Student: The target is an Fe-S oxidoreductase from Actinomycetota, or possibly one domain of it, and the binder is a nanobody.

Target sequence: MGRLARLAWASPTSLVGILLLPFFRKRWVTRGIILAEGASWPRRLGWKYRAITFGHIVLALEELDEKTLAHELEHVRQYEKAGILYVPLYLLASLRAVLKGGHYYRDNSFEVAARRAAGSAGRRA

Starting nanobody: EVQLVESGGGLVQAGGSLRLSCVASGITISDDFMAWYRQPPGNERDWVATITPDRLRYADSVKGRFTVSRDNAKNTLYLQMNSLEPEDTATYYCWDLQENIWGQGTLVTVSS

Modelled complex:
């Protein structure tokens, strides 16, 4: 099965990432992941984040450091485990965080796990 | 089973050179995002260098002295360390960011 077919099979969220690829300056493929870097237009629209992951597609506004890359790669691993259920489970994790008095993003269990994956690189990296 | 095994460490005089190897088994690393880190005695791990499919990055403290390379035929990542200083003494680790696995490390000791 070709690389594109695997990405399309994985999730409707990968399709969103694929449709956004032309709007980034640089793209490459490694081991079933597409990484796109280089866009300024999302910040002009109020986007605050350095990167976001849609299934197997990682979109970055600028060149990623190792911690940010490890963070996004954990989201890819989470997506590979949950498949089409990833988005509902992510939203439920955000709801659970808010119900416990926490932040919908920072305290989301998927985001906590991604920050832990990034933290394996050690402090001061 | 997926493993990374570092080798090539040892004792070397200041100004000397060593080449570290990180041999991967159970996966092919040819296009993986890989990094070298080091842990000086009694300190936390410090980033040394990163190789991606399209670029190489080095910490300022090693830039110009260390070179990362990859031999796809041997499934091996290398760290060439030149002009070694006592401050380079540490256990050196390789990291495959895509698999999130680390090697066990190889000790480098630089004597003055």

Which part of the target are we looking at?

Tutor: The site spans strands carrying K26, W28, T30 and E37, helices carrying E66, L69, A70 and R77, and loops that include R31, E63 and the C-terminal tail. Numbering runs sequentially along each chain, with no antibody scheme. All structures and binding effects here are computed by a prediction model, not measured in a laboratory.

Student: What happens with L to M at position 97 and Q to N at position 98, in the binder's CDR3?

Tutor: The predicted effect is neutral, so the starting design remains the current lead. M97 lies against target E66, L69 and A70, while N98 touches target R31 and hydrogen-bonds through its backbone to R77. The model cannot place the starting nanobody reliably, so there are no earlier contacts to compare.

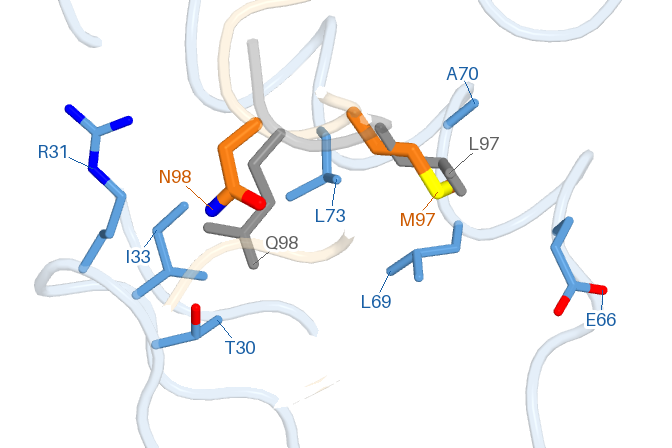
L to M at position 97 and Q to N at position 98, with old side chains in gray, new ones in orange, and target residues including R31, E66, L69 and A70 in blue. Each close-up shows one of several predicted models, with close polar atoms joined by dashes; some don't hold up in repeat predictions, and the text doesn't count them.

Student: And D to Y at position 54, in CDR2, with E to W at position 99, in CDR3?

Tutor: By the model, this candidate is about as likely to bind as the start, and neither substitution is kept. Y54 rests on target W28, but W99 only grazes target R31 and R77, so its large ring finds little to cover.

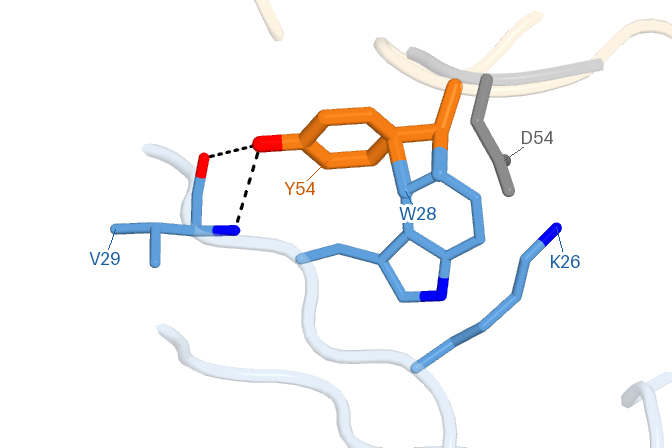
D to Y at position 54, beside target K26, W28 and V29.

Student: What about D to N at position 32 and F to R at position 33, in CDR1?

Tutor: That is a poorer predicted binder, and it is dropped. The pair removes a negative charge and trades an aromatic ring for a positive one. Neither this candidate nor the start has a dependable pose, so contacts cannot explain the decline.

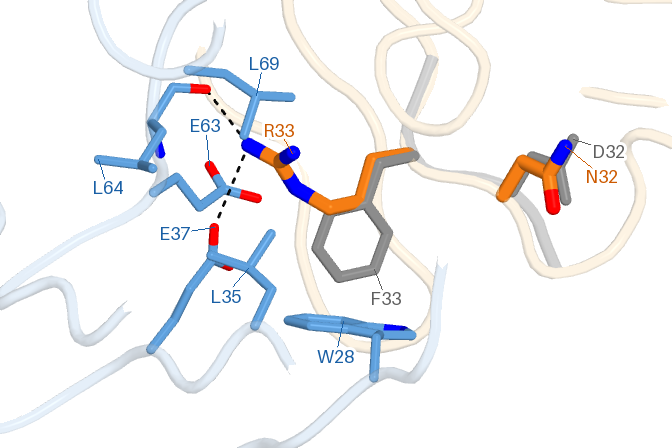
D to N at position 32 and F to R at position 33, with the old binder laid onto the new pose near target W28, E37, E63 and L69.

Student: How does D to E at position 31, in CDR1, fare alongside R to Y at position 57, in CDR2?

Tutor: The predicted effect is negative, so the start stays. One acid grows longer and a positive charge disappears, but the placement is again too uncertain to show which matters.

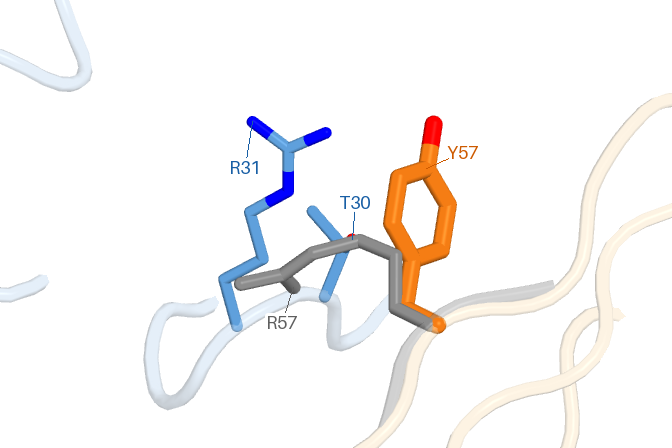
R to Y at position 57, with the old binder laid onto the new pose near target T30 and R31.

Student: What comes of D to E at position 54 with L to I at position 97?

Tutor: This candidate is more likely to bind, by the model, and becomes the current lead. It has a defined pose, with E54 against target W28 and I97 against the helix at E66, L69 and A70. The longer acid may reach the strand more easily, and isoleucine's branching may fit the helix better, but their contributions cannot be separated.

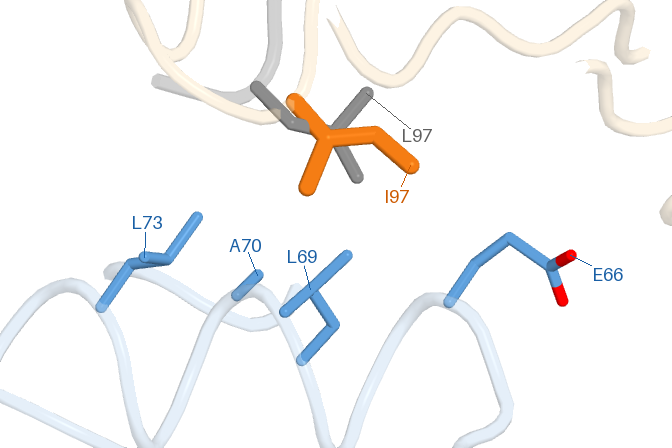
L to I at position 97, facing target E66, L69, A70 and L73.

Student: On that background, what does Q to V at position 98 do?

Tutor: The modelled interface improves, and V98 is carried forward. Q98 hydrogen-bonds to target T30, touches R31 and L73, and bonds through its backbone to R77. Valine simply sits against T30 and R31.

Elsewhere, binder P53 meets target W28, binder E54 meets target K26, and binder D96 forms a salt bridge with target R31. Binder D31 loses its backbone bond to T30, and I97 its contact with A70. I infer that the compact side chain lets the loops settle in a way that outweighs the lost hydrogen bonds.

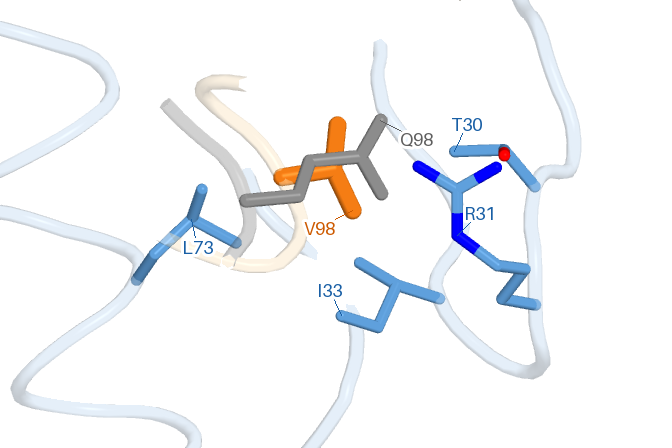
Q to V at position 98, near target T30, R31, I33 and L73.

Student: What about D to L at position 96, also in CDR3?

Tutor: Predicted binding is essentially unchanged, and D96 stays. Leucine gives up the salt bridge to target R31 and finds no lasting partner, while binder W95 loses contact with target A70. That bridge seems to add little, perhaps because exposed charges are already well accommodated by water.

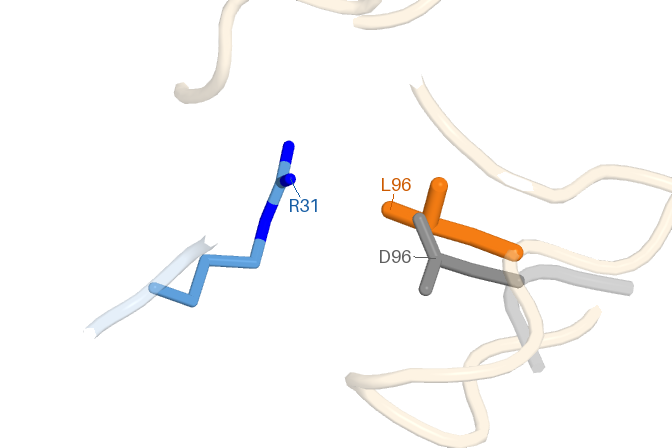
D to L at position 96, beside target R31.

Student: And D to Y at position 96 together with V to H at position 98?

Tutor: The modelled interface deteriorates, so both are discarded. Y96 replaces the salt bridge to target R31 with a hydrogen bond. H98 keeps valine's contacts and adds target L73 and a backbone bond to R77, and binder D31 and D32 gain bonds to target T30. However, binder framework residue R45 loses its hold on target R123 and R124. Bulkier side chains may gain contacts at one edge by tilting the other away.

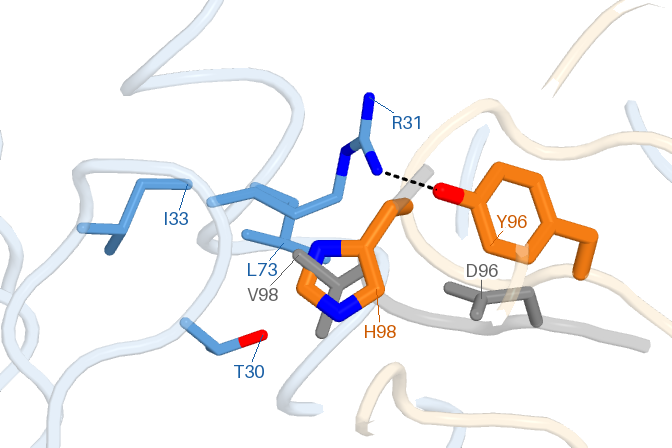
D to Y at position 96 and V to H at position 98, near target T30, R31, I33 and L73.

Student: How about F to I at position 33 with R to Y at position 55, in CDR2?

Tutor: Together they give a better predicted binder, which becomes the current lead. Binder F33 touches target W28, L35, L64 and L69; isoleucine keeps W28 and L69 and adds T30. R55 makes salt bridges with target E37 and E63 and bonds to the backbone of L64, whereas Y55 lies against W28 and E63.

Binder T52 also gains W28, and binder P53 and D31 gain T30, although binder I27, D96 and V98 lose interactions around target T30 and R31. Closer packing around the tryptophan plausibly repays the lost charge pairs, but neither substitution can take the credit alone.

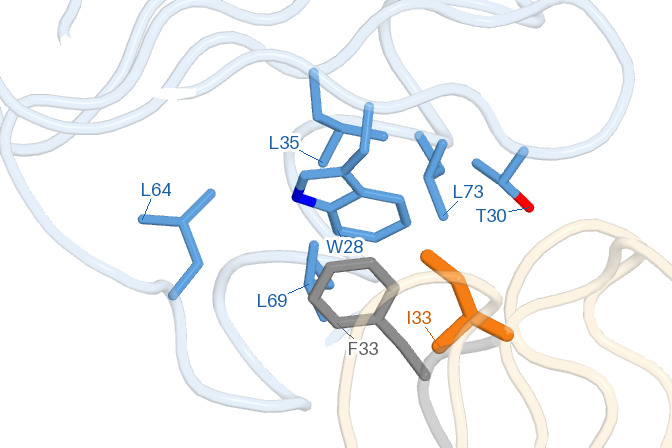
F to I at position 33, among target W28, T30, L35, L64 and L69.

Student: What follows from Y to L at position 55 and D to R at position 96?

Tutor: The predicted effect is strongly negative, and the current lead stands. Beforehand, Y55 covers target W28 and E63, and D96 just brushes target R31; afterwards, the model finds no reliable arrangement. Losing the ring could hurt, as could putting a positive charge near R31.

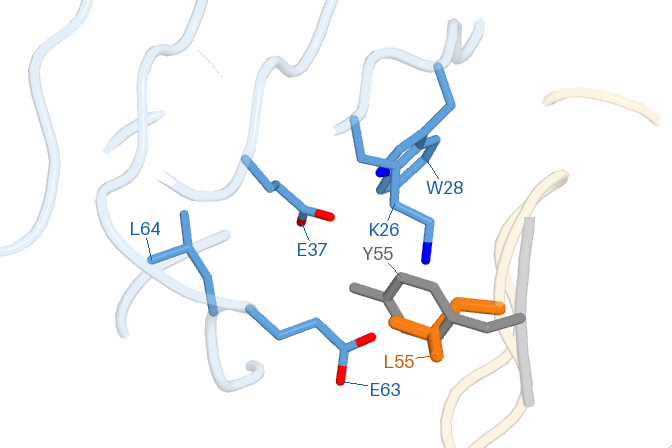
Y to L at position 55, with the variant laid onto the earlier pose near target K26, W28, E37 and E63.

Student: What about D to I at position 32 and A to I at position 59, in CDR2?

Tutor: By the model, that candidate is far less likely to bind, and it is set aside. D32 has a salt bridge with target R31, while I32 hardly reaches T30. I59 makes fuller contact with target A125 than alanine does, and binder D96 regains its bridge to R31, yet these do not compensate. Losing the acid at 32 is a likely cause, though the bulk at 59 could contribute.

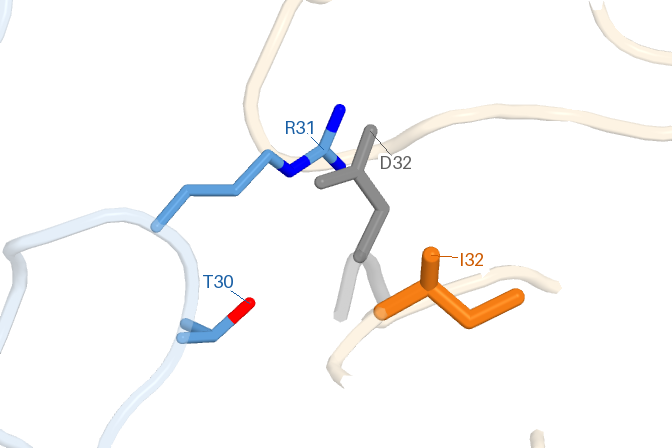
D to I at position 32, beside target T30 and R31.

Student: And L to I at position 56, in CDR2?

Tutor: The prediction hardly moves, so L56 is retained. Neither side chain has a persistent target contact, which may be why exchanging these similar hydrophobic residues matters little.

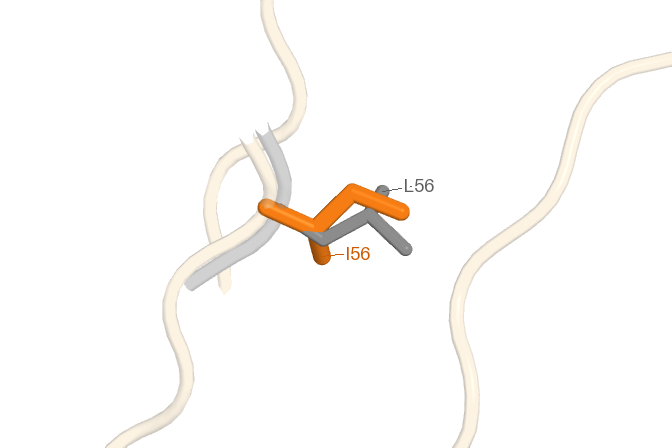
L to I at position 56, with no target residue close enough to draw.

Student: What happens with I to R at position 27, in CDR1, and N to Y at position 100, in CDR3?

Tutor: This is a much poorer predicted binder, and it is not kept. In the current lead, I27 skims target R31, and N100 skims target R77, A117 and S120. The candidate cannot be placed with confidence. Repulsion between the arginines or crowding by the tyrosine could be responsible, but no new contacts are available to check either idea.

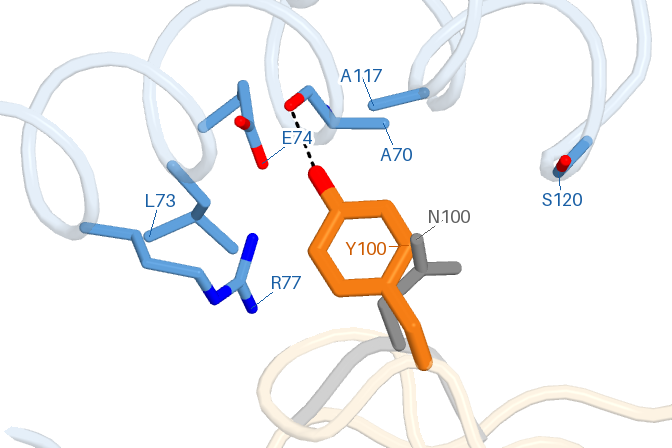
N to Y at position 100, near target L73, R77, A117 and S120.

Student: How do P to I at position 53 and R to F at position 57 fare?

Tutor: The modelled interface deteriorates sharply, leaving the current lead in place. P53 rests on target W28 and T30, while R57 forms salt bridges with target E63 and E66 and bonds to the backbone of L64. With both replaced, no convincing pose remains. Phenylalanine cannot make those polar interactions, and removing proline may loosen CDR2, so either could do the damage.

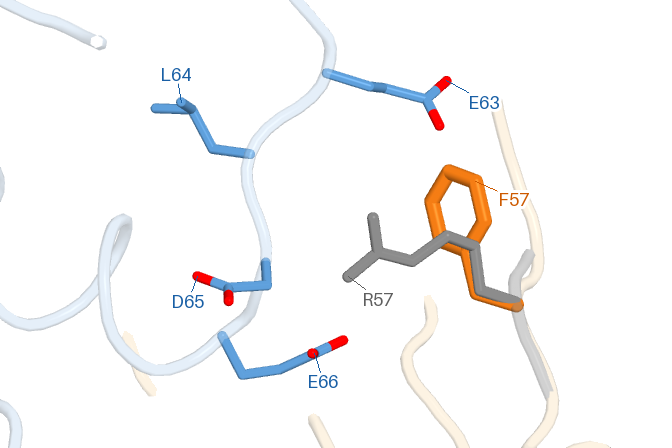
R to F at position 57, with the variant laid onto the earlier pose beside target E63, L64, D65 and E66.

Student: What does M to L at position 34, in CDR1, do?

Tutor: Its predicted effect is positive, and L34 joins the current lead. Neither residue makes sustained contact with the target. Nearby, though, binder I27 now settles against target R31, and binder D31 gains a hydrogen bond to that arginine's backbone. The benefit looks indirect, perhaps through internal packing that positions CDR1.

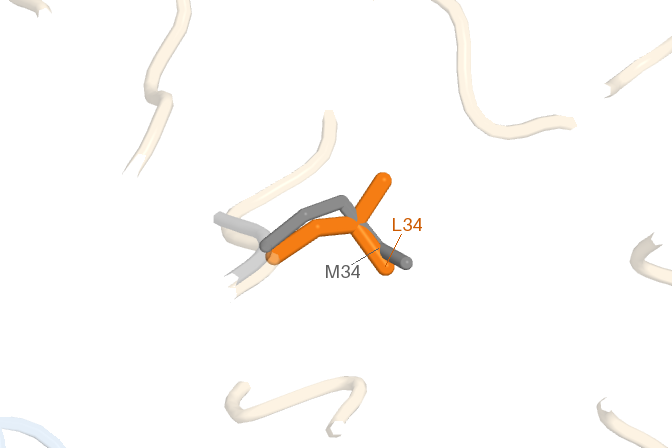
M to L at position 34, with no target residue near enough to show.

Student: And Y to E at position 55?

Tutor: The candidate is much less likely to bind, by the model, so Y55 stays. Glutamate gives up the packing on target W28 and E63 and sits close to the negative charges of E37 and E63. It does form a salt bridge with target K26, but binder E54 loses its own bridge to that lysine. It seems to take its neighbour's partner while adding repulsion.

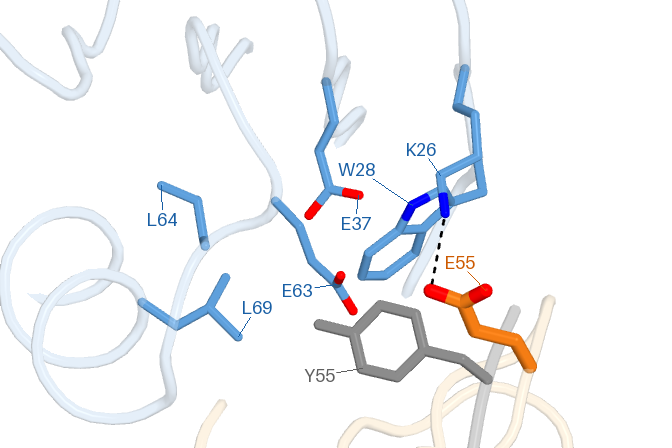
Y to E at position 55, among target K26, W28, E37 and E63.

Student: What about N to F at position 100?

Tutor: A large negative effect is predicted, and N100 is kept. Asparagine lightly touches target R77, A117 and S120, whereas phenylalanine holds no stable contact. The pose shifts, with binder R45 losing its backbone bond to target R123, binder W47 leaving R124, and binder P53 leaving T30. Tyrosine here also appears in a much poorer candidate, so a large ring may not fit this binding arrangement.

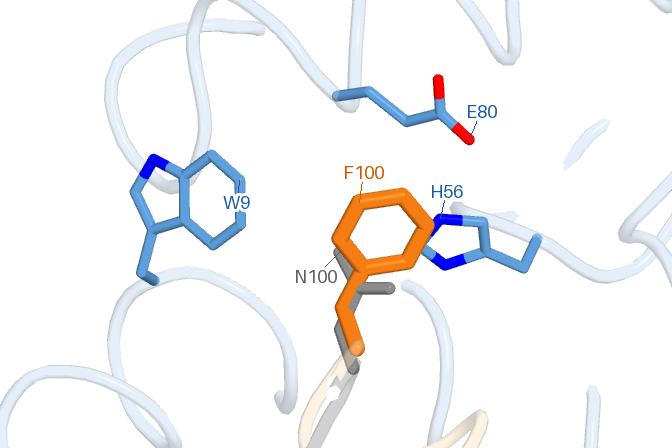
N to F at position 100, with the old binder laid onto the new pose near target W9, H56 and E80.

Student: Which design comes out best overall?

Tutor: The best predicted binder is this one: EVQLVESGGGLVQAGGSLRLSCVASGITISDDILAWYRQPPGNERDWVATITPEYLRYADSVKGRFTVSRDNAKNTLYLQMNSLEPEDTATYYCWDIVENIWGQGTLVTVSS

It carries F to I at position 33, M to L at position 34, D to E at position 54, R to Y at position 55, L to I at position 97 and Q to V at position 98. By the model it is far more likely to bind than the start, although confidence in its interface is only moderate.

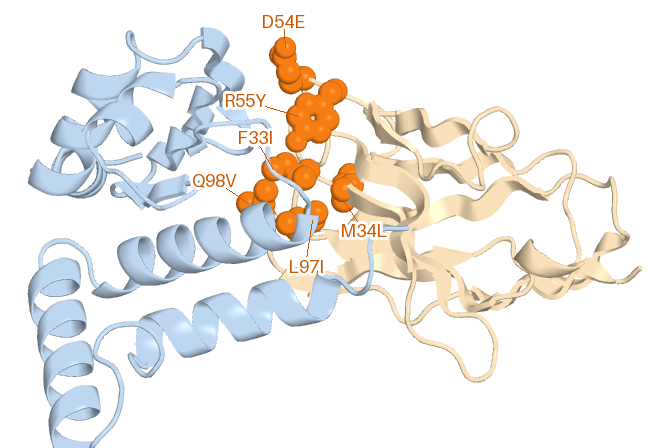
The whole final complex, with the target in pale blue, the binder in pale orange, and side chains that differ from the start as orange spheres.

Student: So what does this target want from a binder?

Tutor: The predictions favor packing around target W28, supplied by binder I33, T52, P53 and an aromatic Y55, with E54 also reaching target K26. They favor compact, branched hydrophobic residues in CDR3, with I97 on the target helix and V98 on R31, and leucine at 34 as likely support for CDR1.

The favored design also keeps an acid at binder position 32 for target R31, and arginine at 57 for target E63 and E66, though the evidence for both comes from paired substitutions. The framework takes part too, with binder Y37, R45, W47 and W102 holding the target's C-terminal stretch.

The predictions argue against glutamate at 55, beside the target's acids, and against a large ring at 100. Less certainly, they disfavor bulk at 96 and 98 together, and new positive charges near target R31.